The target was the Tetracyclin repressor-like C-terminal domain-containing protein from Amycolatopsis.

Target sequence: MPDSGTLRDDLLAYATSLAKYLTSPAGNALDRTLASAGDDPITQQLRDQYWDARYAQPGQIAAWAVKRGELPEATDPRFVLELLVAPPHFRIVLTREPLDPDLPARIVDALLHGLLPAADGPPRSRLS

Starting minibinder: SREEVLRLYKRIKRAAYELYLEGLTRREIIPRLLRRYAEAFRDWGMTEDDARFFLREVAIMVKRQYNREHGLDDDDDDDDDDDDDRRRRRRRR

A model of the two together, with the target as the first chain:
């Protein structure tokens, strides 16, 4: 089965960079600090801005893949980003497990198997 | 410390905004911030790749804030340079 190449490579590169960054002392500390900080409006605004930025790069990747026809037009890019981002964050920041060098590839491959068009295909959602 | 991490993060965000006000692009902002804060990133234990990851996220976030405050489109960031080139070439004067 040929690799789609562009989408997979882009998601893998991002997930690999994210996982490495989360193991760095500063990346880990910033994520934990914002997660455990209080609920005052200034802190909440900063936390919201931080997570919006976290999703922006893989969001561009997903949006371009939809534009190129590599992902369905009905794809929810935010959902793709959550599936991509959450496992490294959970393992590295929350449970503090050692970096599994295969984790980025396993995440991306699981996403692509679940995001590729099914054999019986959903209806054309844009025309429905 | 956690307080130091948040202070540096906020300072770098502010520096990025000021660079956008000066007319720099996202691609120009990252090398400048990397140089300006190189010592802080080293003290923070970041590799250069980690610092670039961090600064890319800051630059994106701050550009969205800048665009909102100036009435610009966020969703066309990846197409803005192409549209500007086409508009400039179509606009002969």

Every structure and outcome described here was computed, and none was measured in a laboratory.

## Round 1: Glu57

The change p.Glu57Trp, in the binder's third helix, was predicted to be severely damaging. Glu57 had lain against target Arg54 and formed a salt bridge with it. Tryptophan instead met target Thr33, Thr43, Leu46 and Arg47 in a different binding pose, suggesting that a bulky, neutral ring did not suit the original site. The starting design was kept.

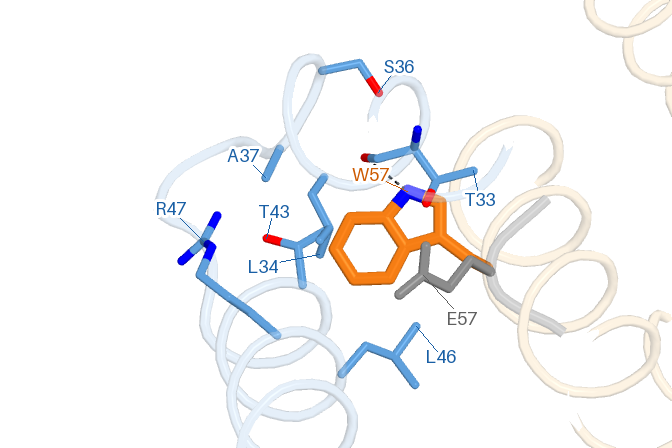
The p.Glu57Trp site, with the old binder laid onto the new pose: old side chain gray, new one orange, and target residues, including Thr33, Thr43, Leu46 and Arg47, blue. Dashes in these pictures mark polar contacts in a single prediction; the text counts only contacts that most of the models share.

## Round 2: Trp44

Predicted affinity rose with p.Trp44His, in the second helix, and the change was carried forward. Where tryptophan had rested against target Ala26, His44 made a backbone-to-backbone hydrogen bond with it. The side chain took no part in that bond, so the smaller ring may have helped by letting the main chains approach.

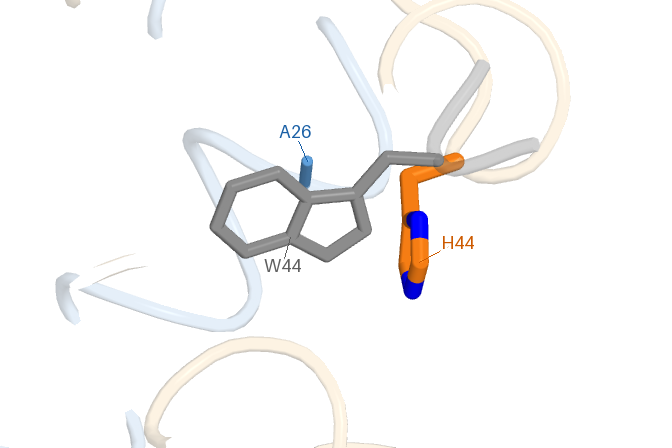
The change p.Trp44His beside target Ala26.

## Round 3: Asp79

In the fourth helix, p.Asp79Ile was predicted to be tolerated, without advantage, and was not adopted. Aspartate had made no stable contact, and isoleucine only grazed target Ala56, Gln57 and Gln60, probably burying too little nonpolar surface to matter.

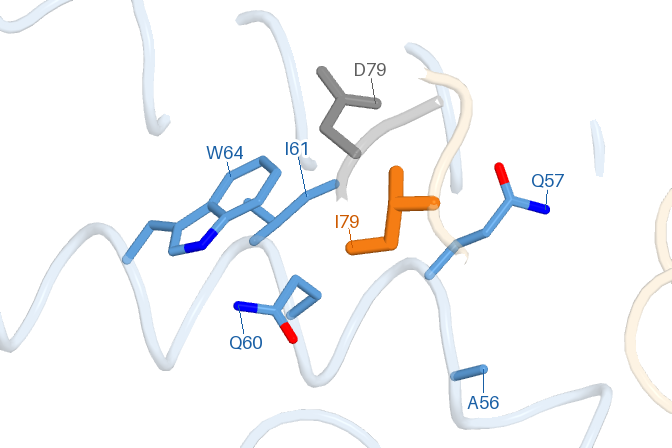
The change p.Asp79Ile near target Ala56, Gln57, Gln60, Ile61 and Trp64.

## Round 4: Phe53

The change p.Phe53Ile was expected to reduce affinity greatly. From the third helix, Phe53 had nestled among target Tyr14, Ser17, Leu18 and Tyr21, whereas the variant could not be placed reliably. Isoleucine is also hydrophobic, but its branched shape presumably could not replace a broad, flat ring.

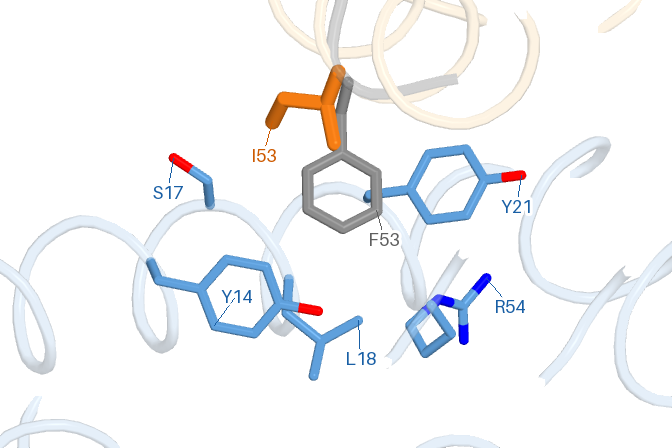
The p.Phe53Ile variant laid onto the earlier pose, with target Tyr14, Ser17, Leu18 and Tyr21.

## Round 5: Asp79

With p.Asp79Ser, predicted affinity stayed level with that of the best design so far, and aspartate was retained. Neither residue held a lasting contact with the target, consistent with a peripheral position whose charge mattered little.

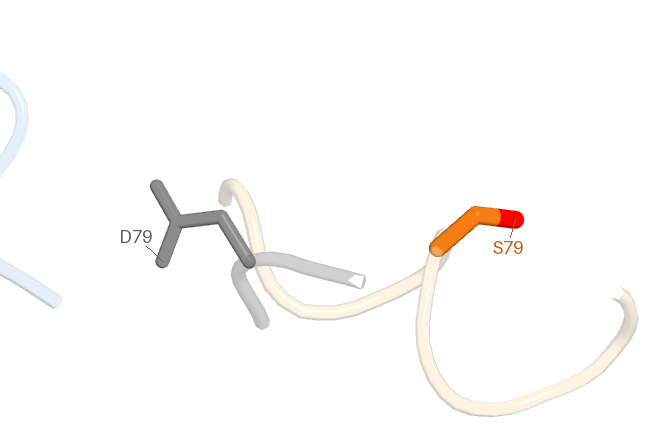
The p.Asp79Ser site, with the old binder laid onto the new pose and no target residue near enough to draw.

## Round 6: Arg64

Predicted affinity fell sharply with p.Arg64Ile, in the third helix. Arg64 had only brushed target Asp52 and Ala56, yet the variant had no dependable binding pose. A lost attraction to Asp52 was conceivable, but such faint contacts did not explain so large an effect.

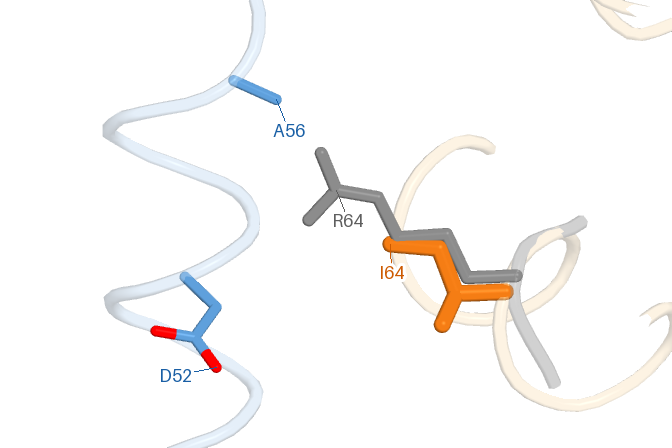
The p.Arg64Ile variant laid onto the earlier pose, near target Asp52 and Ala56.

## Round 7: Arg2

In the first helix, p.Arg2Phe was predicted to impair binding severely. Although close to the like charge of target Arg32, binder Arg2 had leaned on target Thr33 and hydrogen-bonded to Ser36. Phenylalanine left the binder's placement uncertain, suggesting that the polar contact was worth more than relief from repulsion.

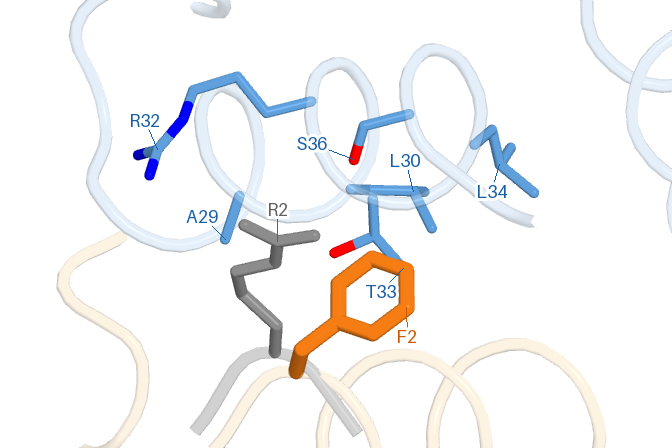
The p.Arg2Phe variant laid onto the earlier pose, by target Arg32, Thr33 and Ser36.

## Round 8: Phe53

The change p.Phe53Thr was predicted to be highly damaging. It removed the ring that had engaged target Tyr14, Ser17, Leu18 and Tyr21, and no convincing arrangement of the complex emerged. Small, polar threonine was probably unable to cover this largely hydrophobic patch.

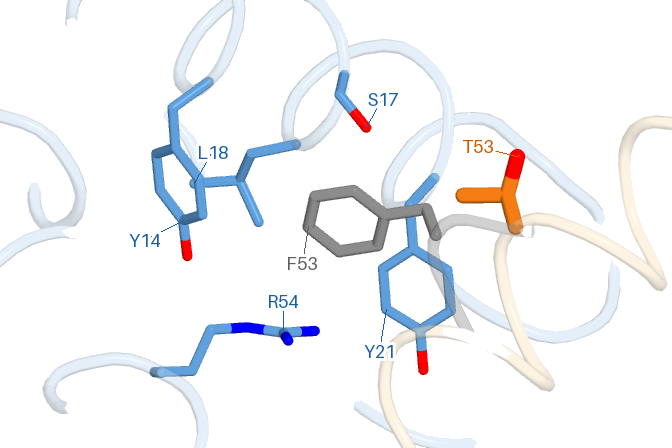
The change p.Phe53Thr with target Tyr14, Ser17, Leu18 and Tyr21.

## Round 9: Phe53

With p.Phe53Leu, predicted affinity again fell steeply. Phenylalanine's fit between target Tyr14 and Tyr21 gave way to an uncertain pose. Taken with isoleucine and threonine, leucine implied that this site called for the size or aromatic face of a ring, beyond hydrophobicity alone.

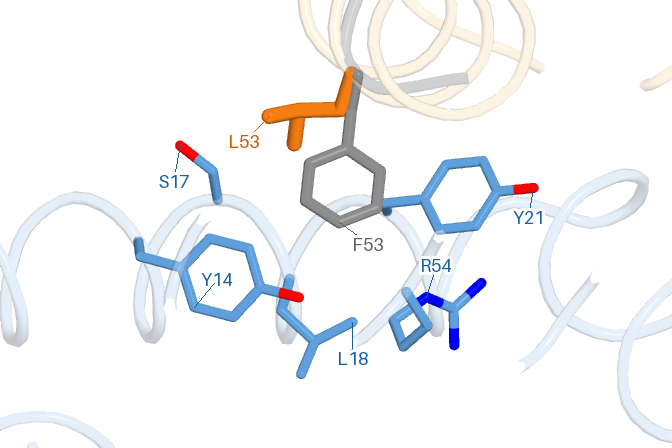
The p.Phe53Leu variant laid onto the earlier pose, among target Tyr14, Ser17, Leu18 and Tyr21.

## Round 10: His44

The change p.His44Tyr was expected to reduce affinity, so histidine stayed. The backbone hydrogen bond to target Ala26 was replaced by glancing contact with Pro25 and Ala26. Elsewhere, binder Tyr9 parted from target Tyr50, and binder Glu57 from target Ala53. Like tryptophan, tyrosine may have been too large for close backbone approach.

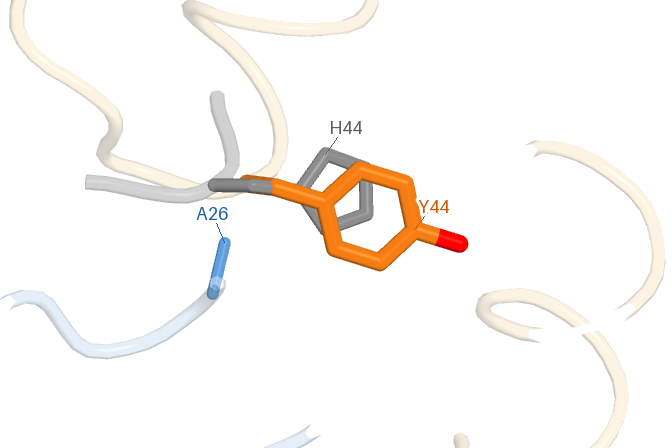
The change p.His44Tyr beside target Ala26.

## Round 11: Glu57

The change p.Glu57Tyr was predicted to impair binding greatly. Glutamate had contacted target Ala53 and paired with Arg54, but the tyrosine variant could not be positioned with confidence. As with tryptophan, the lost charge was a likely cause, perhaps compounded by bulk.

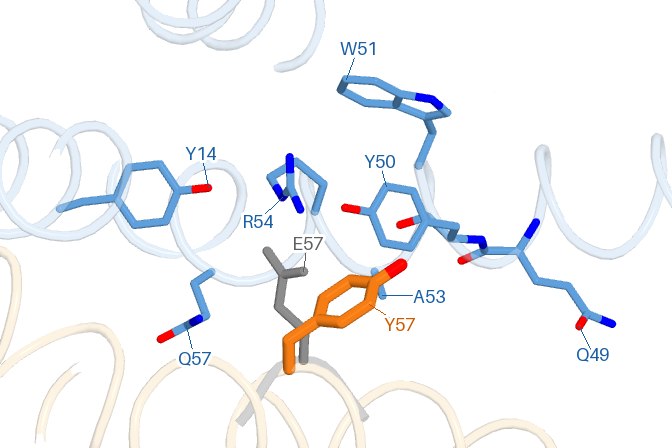
The p.Glu57Tyr variant laid onto the earlier pose, near target Tyr50, Ala53 and Arg54.

## Round 12: Thr47

In the loop before the third helix, p.Thr47Asp was predicted to be advantageous and was carried forward alongside His44. Thr47 had hydrogen-bonded to target Lys20 in the starting design but had no persistent contact in the best design so far. Aspartate formed a salt bridge with that lysine, plausibly reinforcing the one made by binder Asp50.

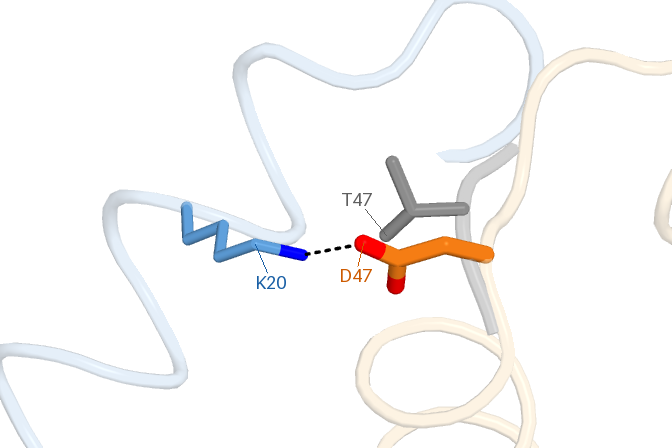
The change p.Thr47Asp beside target Lys20.

## Round 13: Asp50

In the third helix, p.Asp50Gln left predicted affinity essentially unchanged and was not kept. Aspartate had paired with target Lys20 and touched Tyr21. Glutamine hydrogen-bonded to target Thr23 and the Lys20 backbone while lying against Lys20, Tyr21 and Ser24. These contacts, with a new salt bridge from binder Asp49 to Lys20, may have offset the lost pairing.

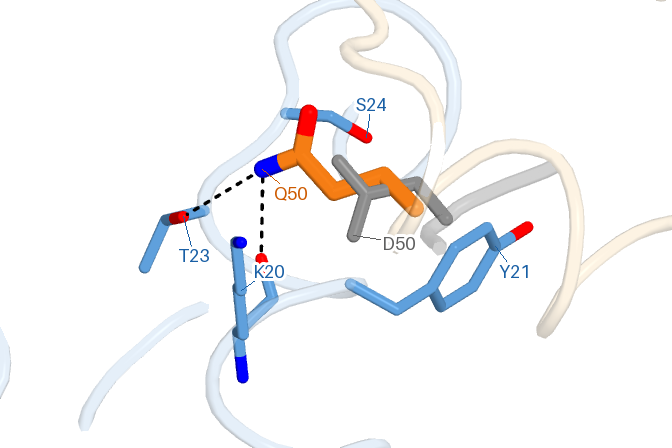
The change p.Asp50Gln with target Lys20, Tyr21, Thr23 and Ser24.

## Round 14: Tyr9

The change p.Tyr9Phe, in the first helix, was predicted to be tolerated but no better, so tyrosine remained. Both rings sat against target Leu30, Leu46 and Tyr50, suggesting that the hydroxyl was dispensable. Elsewhere, binder Phe53 and Glu57 gained contact with target Gln57, and binder Ile60 replaced Glu57 against target Ala53.

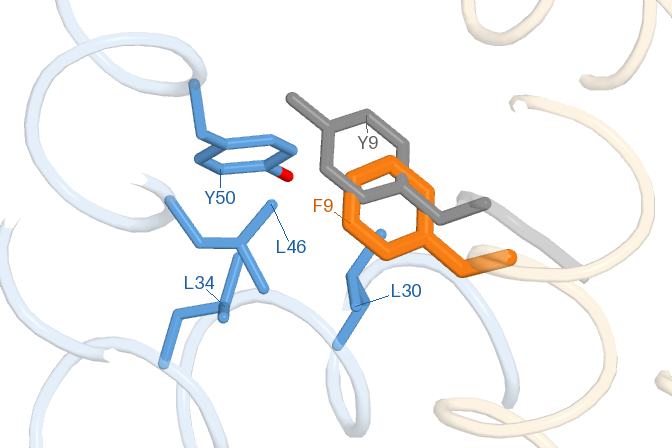
The change p.Tyr9Phe among target Leu30, Leu34, Leu46 and Tyr50.

## Round 15: Glu57

Predicted affinity fell a long way with p.Glu57Lys. Lysine still lay against target Arg54, but like charges replaced the salt bridge, and binder Leu6 lost contact with target Thr33. Every replacement tried here had removed the carboxylate, pointing to negative charge as the important feature.

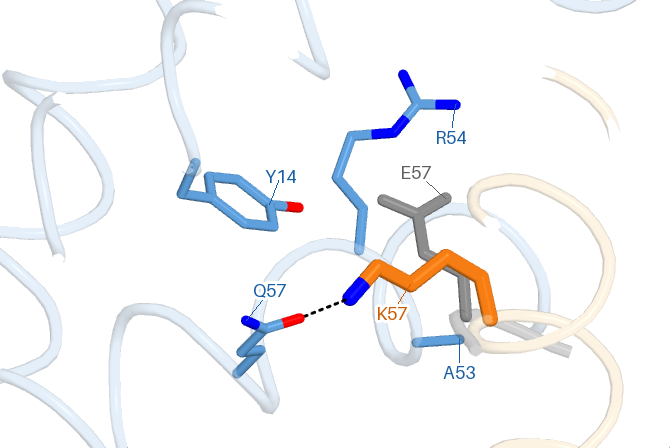
The change p.Glu57Lys near target Tyr14, Ala53, Arg54 and Gln57.

## Round 16: Asp50

The change p.Asp50Lys was predicted to be very damaging. Lysine touched target Lys20, Tyr21 and Ser24, but the salt bridges to Lys20 from binder positions 50 and 47 both disappeared. Binder Leu6 and Phe54 also lost target Thr33 and Leu30, respectively, although His44 gained packing against target Ala26. Since neutral glutamine had been tolerated, repulsion seemed the likeliest cause.

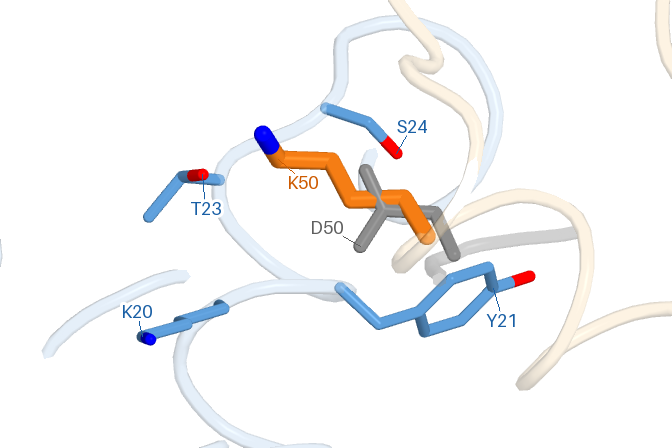
The change p.Asp50Lys with target Lys20, Tyr21, Thr23 and Ser24.

## Round 17: Lys13

In the first helix, p.Lys13Asp was expected to reduce affinity sharply. Lysine had rested on target Leu46, probably through its hydrocarbon stem, whereas the shorter aspartate found no regular partner. New hydrogen bonds from binder Glu57 to target Tyr14 and binder Asp79 to target Gln60 did not compensate, nor did contact between binder Ile60 and target Gln57.

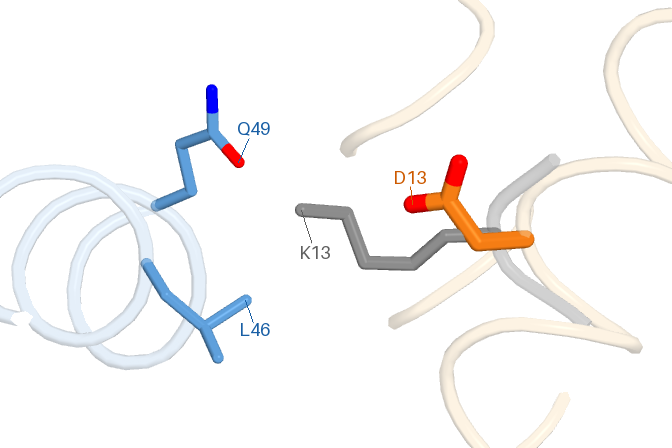
The change p.Lys13Asp near target Leu46 and Gln49.

## The final design and the target's preferences

The best design overall carried p.Trp44His/p.Thr47Asp, which together were expected to enhance affinity greatly over the start. Its interface was modelled with confidence.

Final sequence: SREEVLRLYKRIKRAAYELYLEGLTRREIIPRLLRRYAEAFRDHGMDEDDARFFLREVAIMVKRQYNREHGLDDDDDDDDDDDDDRRRRRRRR

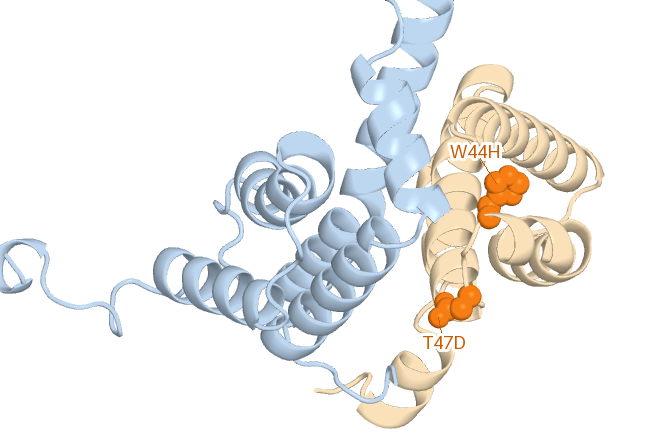
The whole final complex, with the target pale blue, the binder pale orange and the side chains changed by p.Trp44His/p.Thr47Asp as orange spheres.

The predictions favored an interface carried by the binder's first and third helices and the stretch around the loop preceding the third. Its nonpolar contacts called for phenylalanine at binder position 53, against target Tyr14, Leu18 and Tyr21, and accepted tyrosine or phenylalanine at 9. Acidic side chains were preferred at 57, facing target Arg54, and at 47, facing target Lys20, while aspartate or glutamine served at 50. Histidine was favored over larger rings at 44, and the long, basic Arg2, Lys13 and Arg64 over the single replacement tried for each.

The predictions argued against smaller, nonaromatic residues at binder position 53, aromatic residues at 2 or 57, lysine at 50 or 57, aspartate at 13 and isoleucine at 64. Position 79 appeared indifferent to the changes tried, but Arg64 showed that sparse contact alone did not make a residue safe to replace.